Antibody variants against a ribonuclease P protein

The target is the ribonuclease P protein component from Saganbacteria.

Target sequence: MKNKEFEEVYNQGQRFYSTFFTFVVLRSDCFAWGFVISKKHGSAVCRNKIKRRLRSIVDKIKGSLSNPFRVIVIPKPGINKFKFGELVEKFIEATRKAKLIS

Starting antibody Fv, numbered sequentially along each chain: VH: QVQLQESGGDLVKPGGSLRLSCAASGFDHELDDMNWVRQAPGKGLEWLSSIFIFLGFTNYADSVKGRFTISRDNAKNSLYLQMNSLRAEDTAVYYCARTDNTLGEGPVLVYWGQGTLVTVSS VL: QSALTQPPSASGSPGQSVTISCTGTSSDTGNMNYLSWYQQHPGKAPKLMIYEVSKRPSGVPDRFSGSKSGNTASLTVSGLQAEDEADYFCSSVGTGNRWVFGGGTKLTVL

Folding the sequences together gives this model.
């Protein structure tokens, strides 16, 4: 997702809030995911690990999506403390709250 | 402690320009939005503009779009509002206000400065 | 006009309870589950009193409470005290990630 597309979704998308994530969702003709990962989430190694883990979860749920959306995922600080299974649970909860899966 | 302090309010003539500053201290606001909100004398609060500090994404109220520009300097923990083509109806106290993404799940303007007065008069 | 509608005034005697309403009247009000309330004394900045409809930040007395029914949020001030005399504003984030404020309610303690 290019920076202009990222800003469009950020400003115009519908926001869904949960304990550990904010999802910003804009209807689109294709699926795209962006992750807002900053120094508050940890070191460069930690941030890259978070990105890889979240992309893995997204890849697993793509088959459950009924409509194309562009989605920005803004994790709260402190998600780096979760084991992968815990992170999956929190992400799926947020995804359901955002009505991206059934 | 998080503190926000506005400065730069002044008396200006219609059509003039003014630049407001908001100094932030006591916290890193990278994942939060910073906002300008004004209050005309005896009136309610009006949101004007926001900036997402991390990525610099800006948003504006229709009443000021094209005349006002929000910006930030992350190295100085400072927020700015450049106001051009000022009108009498822009007379107000201008506040900077900040969200806190660790309070609750959703958005809330937790931190407010004391405000700075802008008077637009002949 | 504001997308969040409040009565312009409210009043009560010391020790009584007063409720101030805030009604979302358009799509621009956003998700009312994330509505906040602010207190503003004359010449002072707004102070957050309630967030997410009913939650109190640290330092706000429990005589301030919030609730919601449908598109109408309510701030209740119980055990009214003289220092509660102030303007009260509701707020939410509306469509387009834009903040919306109610017009404000002047609370008078009689």
């Amino acid at each position: 997702m290019k920076n202009k597309e990222f800003e469009e979704v950020y400003n115009q998308g519908q926001r869904f809030y949960s304990t550990f994530f904010t999802f910003v969702v804009l209807r689109s003709d294709c699926f795209a995911w962006g992750f807002v990962i900053s120094k508050k989430h940890g070191s460069a190694v930690c941030r890259n690990k978070i990105k890889r883990r979240l992309r893995s979860i997204v890849d697993k749920i793509k088959g459950s999506l009924s409509n194309p959306f562009r989605v920005i995922v803004i994790p709260k600080p402190g998600i780096n403390k979760f084991k992968f299974g815990e992170l999956v649970e929190k992400f799926i909860e947020a995804t359901r709250k955002a009505k991206l899966i059934s | 402690q998080v503190q926000l302090q506005e400065s730069g309010g002044d008396l200006v003539k219609p059509g003039g320009s003014l630049r407001l500053s908001c100094a932030a201290s006591g916290f890193d606001h990278e994942l939060d939005d910073m906002n300008w909100v004004r209050q005309a004398p005896g009136k309610g609060l009006e949101w004007l503009s926001s900036i997402f500090i991390f990525l610099g994404f800006t948003n504006y109220a229709d009443s000021v779009k094209g005349r006002f520009t929000i910006s930030r300097d992350n190295a100085k923990n400072s927020l700015y509002l450049q106001m051009n083509s000022l009108r009498a109806e822009d007379t107000a106290v201008y506040y900077c206000a900040r969200t806190d993404n660790t309070l609750g799940e959703g958005p809330v303007l937790v931190y407010w400065g004391q405000g700075t007065l802008v008077t637009v008069s002949s | 006009q504001s997308a969040l509608t409040q009565p312009p005034s409210a009043s009560g005697s010391p020790g009584q309870s007063v409720t101030i309403s805030c009604t979302g009247t358009s799509s621009d009000t956003g998700n009312m589950n994330y509505l906040s309330w602010y207190q503003q004394h004359p010449g002072k900045a707004p102070k957050l009193m309630i967030y997410e409809v009913s939650k109190r930040p640290s330092g706000v007395p429990d005589r301030f409470s919030g609730s919601k029914s449908g598109n109408t949020a309510s701030l209740t001030v119980s055990g009214l005290q003289a220092e509660d005399e102030a303007d009260y504003f509701c707020s939410s984030v509306g469509t387009g990630n834009r903040w919306v404020f109610g017009g404000g309610t002047k609370l008078t303690v009689l």

All structures and binding effects described here are computed rather than measured.

The first variant pairs heavy Phe54Leu with heavy Glu105Pro. Heavy Phe54 rests against target Val36, Ile37 and Ser38. Heavy Glu105 lies against target Ser18 and Thr19, hydrogen-bonds to Thr19 and, through its backbone, to Lys76, and forms a salt bridge with Lys97. The result is a predicted loss against the starting design. The leucine reaches only target Ser38, while the proline meets Tyr17 and Ser18 but makes none of the polar contacts. Either mutation could be responsible.

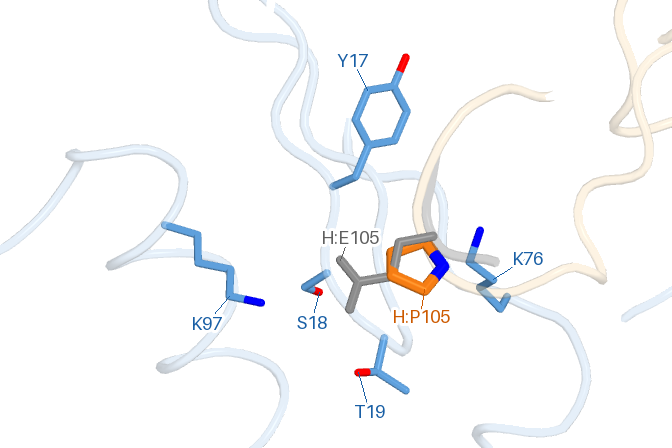
Heavy Glu105Pro near target Tyr17, Ser18, Thr19, Lys76 and Lys97, with the old side chain gray, the new one orange and target residues blue. Only one of the repeated predictions is pictured each time, with dashes for its possible hydrogen bonds; the description keeps to bonds found in a majority of the models.

Heavy Gly106Phe replaces a glycine that just grazes target Tyr17. It is predicted to impair binding severely. No reliable pose emerges, so there are no contacts to interpret, though a large ring may simply not fit here.

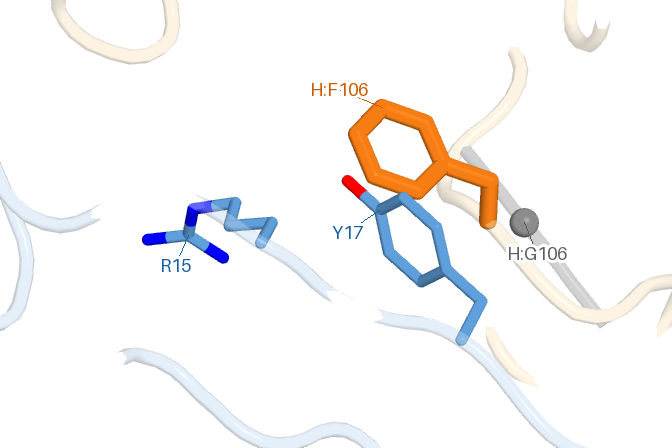
Heavy Gly106Phe, laid onto the earlier design's pose, with target Arg15 and Tyr17.

Light Tyr34Leu alters a ring that sits against target Tyr17. Predicted binding is about the same, and the starting design remains the running best. Leucine keeps the contact, suggesting that a nonaromatic hydrophobic side chain can do this job.

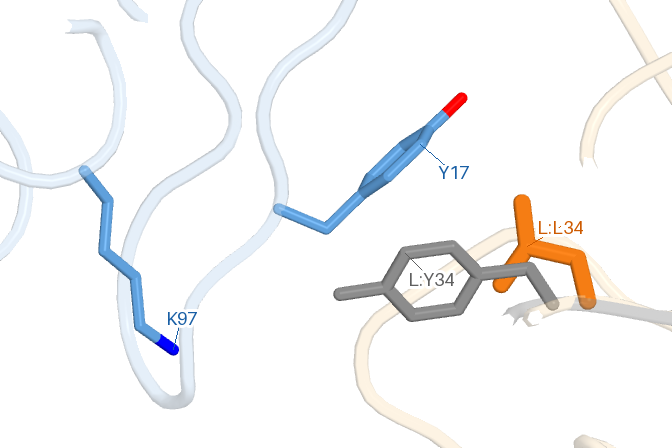
Light Tyr34Leu with target Tyr17 and Lys97.

Heavy Phe52Ile changes a residue that touches both target Tyr10 and Val36. This variant is expected to be a much weaker binder. Isoleucine retains only Tyr10, and heavy Asp33 loses its hydrogen bond to that tyrosine. The shorter, branched side chain probably cannot span the patch that the ring covers.

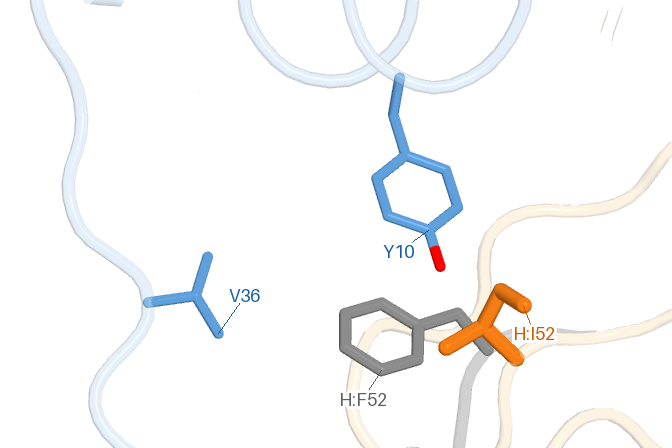
Heavy Phe52Ile with target Tyr10 and Val36.

The next variant combines heavy Asp33Ser, Asn101Thr and Glu105Pro with light Gly96Thr. Heavy Asp33 hydrogen-bonds to target Tyr10, the backbones of heavy Asn101 and Glu105 bond to target Lys76, and light Gly96 brushes target Asn11. The combination is far inferior by the score. The serine has no stable contact, both threonines touch only faintly, and the proline meets only target Tyr17. Heavy positions 101, 104 and 105 all lose their bonds to target Lys76. The missing polar contacts are a plausible cause, but no single mutation can be blamed.

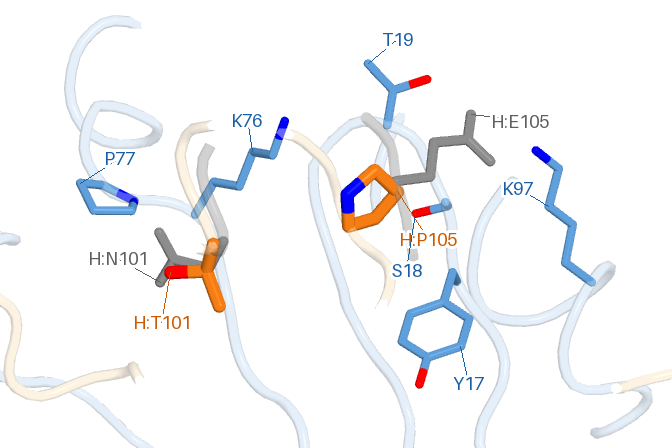
Heavy Glu105Pro and Asn101Thr with target Tyr17, Ser18, Thr19, Lys76, Pro77 and Lys97.

Heavy Phe57Arg comes with heavy Asn59Phe. The original phenylalanine lies across target Phe6, Glu7 and Tyr10, and the asparagine skims target Asn11. A large predicted loss follows. The complex cannot be placed with confidence, so it is only a guess that a charged group suits this partly aromatic helix face poorly.

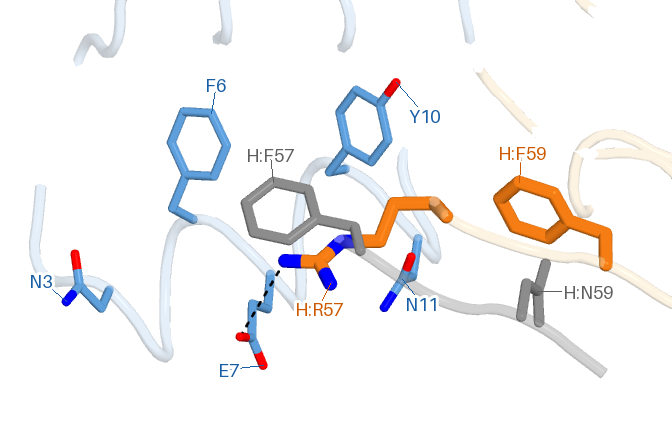
Heavy Phe57Arg and Asn59Phe with target Asn3, Phe6, Glu7, Tyr10 and Asn11.

Heavy Asn101Thr now appears alone, at a residue whose backbone bonds to target Lys76. It is predicted to improve binding and becomes the running best. Threonine makes the same bond, so the contacts do not explain the gain. Its branched side chain may steady the CDR-H3 loop, a benefit that the earlier combination would have hidden.

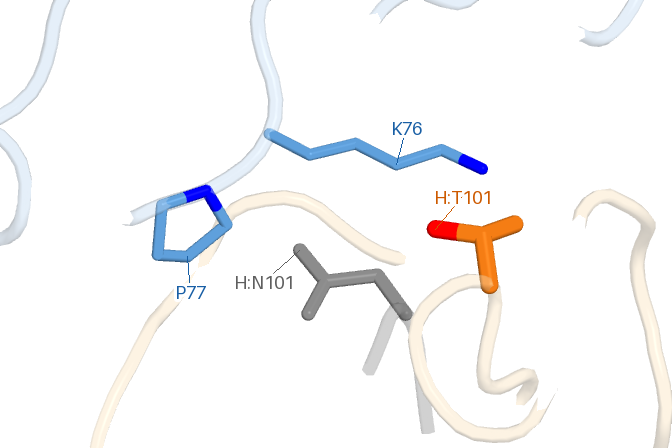
Heavy Asn101Thr with target Lys76 and Pro77.

Heavy Gly106Ala adds a methyl group where glycine scarcely reaches target Tyr17. The mutation is predicted to be damaging. Alanine does settle against Tyr17, but heavy Glu105 lets go of target Thr19, and heavy Asp28 loses its backbone bond to target Lys40. The extra packing may come at the price of shifting the loop.

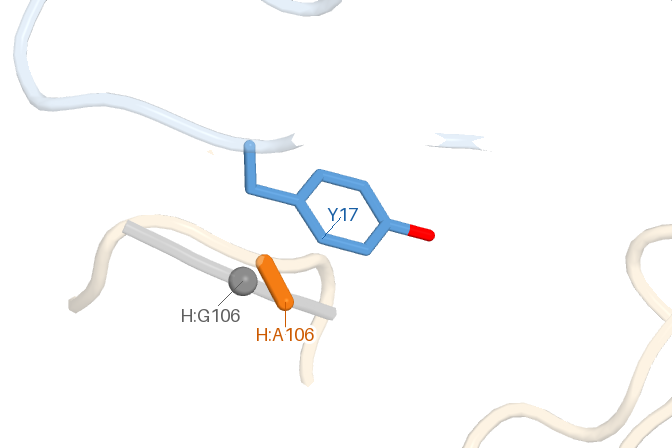
Heavy Gly106Ala with target Tyr17.

Heavy Asp33Glu, Phe52Trp, Gly104Lys and Glu105Tyr are made together. On the target, the aspartate engages Tyr10, the phenylalanine covers Tyr10 and Val36, the glycine grazes Lys76, and the glutamate holds Ser18, Thr19, Lys76 and Lys97. The variant is expected to bind far more weakly than the running best. Heavy Glu33 and Trp52 keep their partners, the former adding a salt bridge to target Arg15, and heavy Lys104 meets target Thr19. However, heavy Tyr105 hardly touches the target, and the backbone bonds from heavy Thr58 and Thr101 disappear. These losses seem to outweigh the additions, though their source is not isolated.

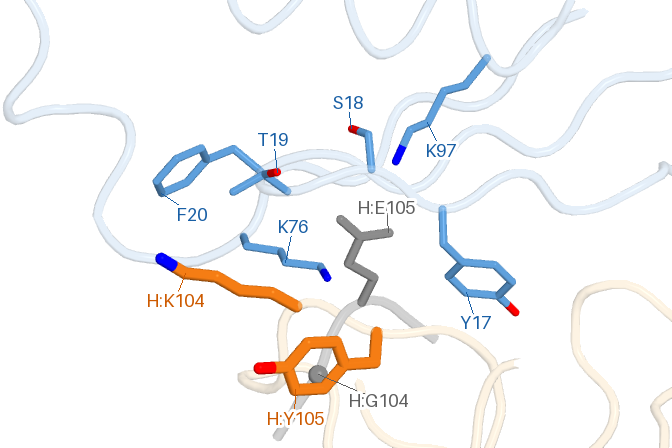
Heavy Glu105Tyr and Gly104Lys with target Tyr17, Ser18, Thr19, Phe20, Lys76 and Lys97.

In CDR-H1, heavy His29Asn and Glu30Asp change residues that lean on target Lys40 and Ser38, respectively. The pair brings a predicted gain and is carried forward. Heavy Asn29 stays against Lys40, while heavy Asp30 now hydrogen-bonds to Ser38. Heavy Leu31 picks up target Lys40 and Pro77, although heavy Asp28 loses its backbone bond. The shorter acid may be better placed to meet the serine, but neither mutation is tested alone.

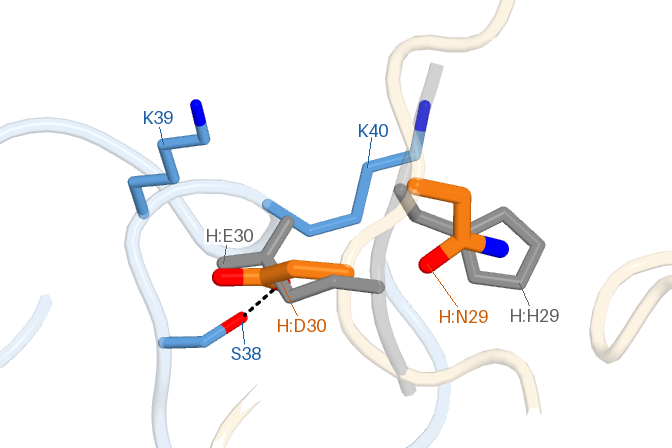
Heavy Glu30Asp and His29Asn with target Ser38, Lys39 and Lys40.

Another variant joins heavy Asp33Glu, Thr58Ala and Gly106Ala with light Val93Pro. Beforehand, the aspartate bonds to target Tyr10, the threonine backbone bonds to target Glu7 and Asn11, the glycine brushes target Tyr17, and the valine has no lasting contact. The set is superior by the score and becomes the running best. Heavy Glu33 both bonds to and presses against target Tyr10, and heavy Ala58 keeps only the Asn11 bond. Heavy Ala106 rests on target Tyr17, which light Pro93 just reaches. Light Asn97 gains packing with target Tyr10 and hydrogen bonds to Asn11. A closer fit around that helix may explain the gain. Since heavy Gly106Ala alone is a predicted loss, its companions may either accommodate it or outweigh its cost.

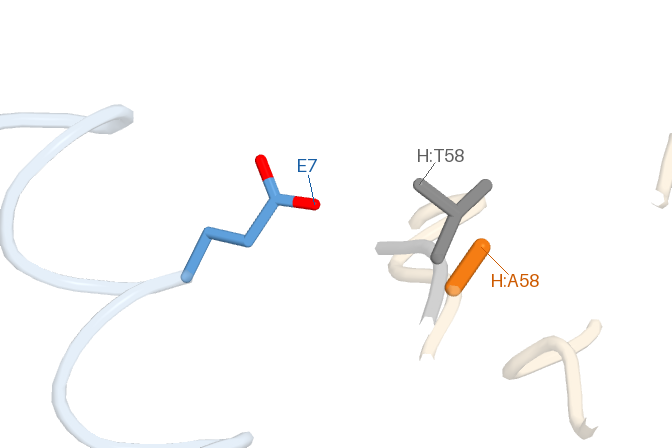
Heavy Thr58Ala with target Glu7.

Heavy Glu105Asp shortens a residue that now touches target Ser18, bonds through its backbone to Lys76 and pairs with Lys97. The mutation is predicted to be tolerated, without a gain, and is not kept. Aspartate retains the Ser18 contact and the Lys76 bond and adds target Tyr17, but loses the salt bridge, which may therefore contribute little.

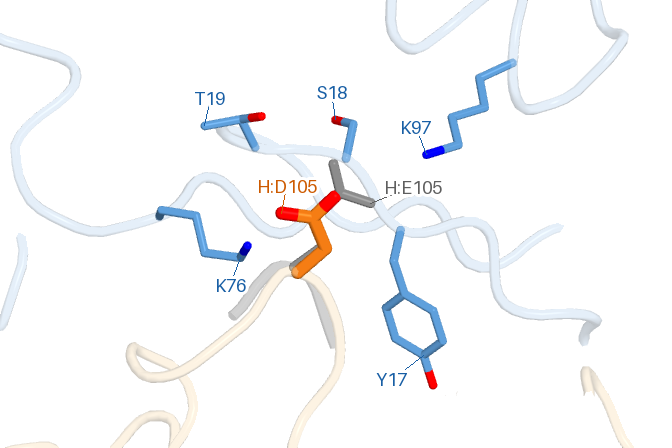
Heavy Glu105Asp with target Tyr17, Ser18, Thr19, Lys76 and Lys97.

Heavy Phe54Trp, Phe57Lys and Asn59Gln accompany light Gly96Leu. Heavy Phe54 covers target Val36 to Ser38, heavy Phe57 covers target Phe6, Glu7 and Tyr10, and heavy Asn59 meets target Asn11. Light Gly96 skims target Asn11, Gly13 and Arg15. Together the mutations are predicted to impair binding. The tryptophan and glutamine keep their partners, and the leucine finds no steady one. The lysine forms a salt bridge with target Glu7 but gives up Phe6 and Tyr10. That lost hydrophobic packing is a likely contributor, though not an isolated one.

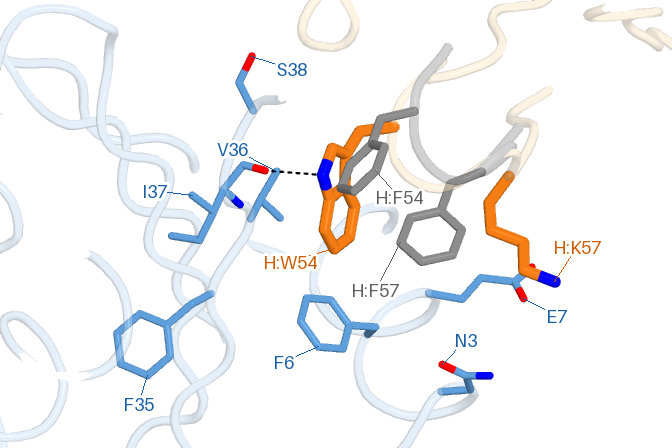
Heavy Phe54Trp and Phe57Lys with target Phe6, Glu7, Val36, Ile37 and Ser38.

Heavy Phe57Ile and Glu105Lys replace the ring on the target helix and the acid paired with target Lys97. Predicted binding hardly moves, and the running best stands. Isoleucine preserves the contacts with target Phe6, Glu7 and Tyr10. Lysine puts a like charge near target Lys97 yet keeps the Ser18 contact and the backbone bond to Lys76. This suggests that backbone placement matters more than charge at heavy position 105.

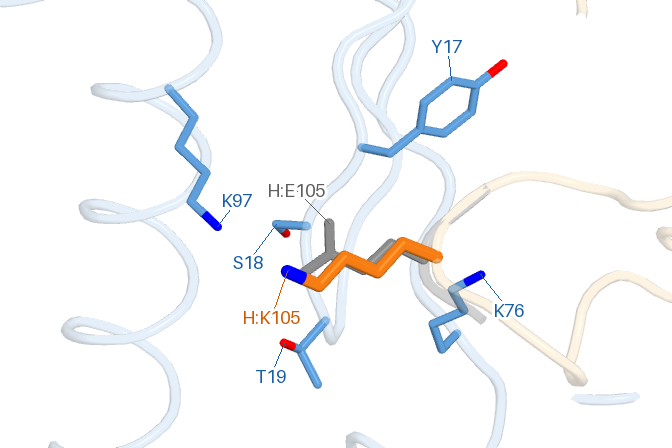
Heavy Glu105Lys with target Tyr17, Ser18, Thr19, Lys76 and Lys97.

Heavy Phe57Leu changes only the ring lying over target Phe6, Glu7 and Tyr10. It is level with the running best by the score and is not adopted. Leucine covers the same residues, and heavy Leu55 also reaches target Phe6. Hydrophobic bulk appears to be enough here.

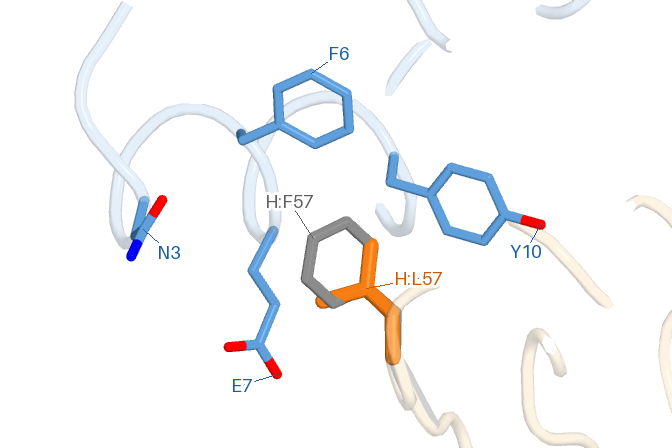
Heavy Phe57Leu with target Asn3, Phe6, Glu7 and Tyr10.

Light Asn97Gly trims a residue that lies against target Tyr10, Asn11 and Arg15 and hydrogen-bonds to Asn11. No real change in binding is predicted, so the asparagine stays. Glycine keeps only a faint touch on target Arg15, while heavy Glu33 gains a salt bridge to that arginine. Either the bridge compensates or the asparagine's contacts are worth less than they appear.

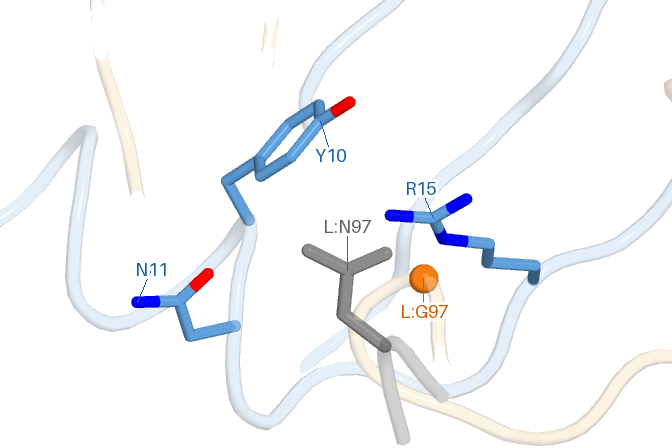
Light Asn97Gly with target Tyr10, Asn11 and Arg15.

The overall best design carries heavy His29Asn, Glu30Asp, Asp33Glu, Thr58Ala, Asn101Thr and Gly106Ala, plus light Val93Pro. It is expected to be a much stronger binder than the starting design, and its interface is modelled with confidence.

Final sequence: VH: QVQLQESGGDLVKPGGSLRLSCAASGFDNDLDEMNWVRQAPGKGLEWLSSIFIFLGFANYADSVKGRFTISRDNAKNSLYLQMNSLRAEDTAVYYCARTDTTLGEAPVLVYWGQGTLVTVSS VL: QSALTQPPSASGSPGQSVTISCTGTSSDTGNMNYLSWYQQHPGKAPKLMIYEVSKRPSGVPDRFSGSKSGNTASLTVSGLQAEDEADYFCSSPGTGNRWVFGGGTKLTVL

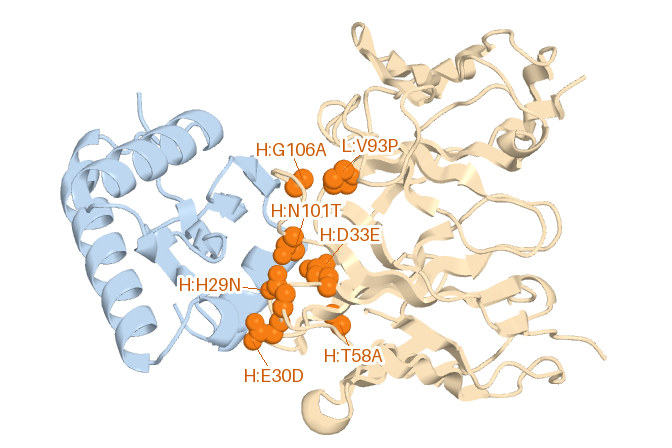
The whole final complex, with the target pale blue, the binder pale orange and side chains that differ from the start as orange spheres.

Against this target, the predictions favor hydrophobic cover over Phe6, Tyr10 and Val36. The clearest case is phenylalanine at heavy 52, where isoleucine is very costly. Heavy 57 accepts phenylalanine, leucine or isoleucine, whereas charged residues there appear only in losing combinations. Phenylalanine is also the safest choice at heavy 54, although its replacements are never tested alone. Around this patch, the favored design has an acid at heavy 33 bonding to target Tyr10, and asparagine and aspartate at heavy 29 and 30 facing target Lys40 and Ser38.

In CDR-H3, the predictions favor threonine at heavy 101 and a backbone positioned to hydrogen-bond with target Lys76. Heavy 105 tolerates either charge, but variants with proline or tyrosine there lose that position's bond and fare poorly. Heavy 106, beside target Tyr17, should stay small, with phenylalanine avoided and alanine supported only alongside its companion mutations. Light 34 and 97 appear more forgiving, accepting leucine and glycine, respectively, with little predicted change.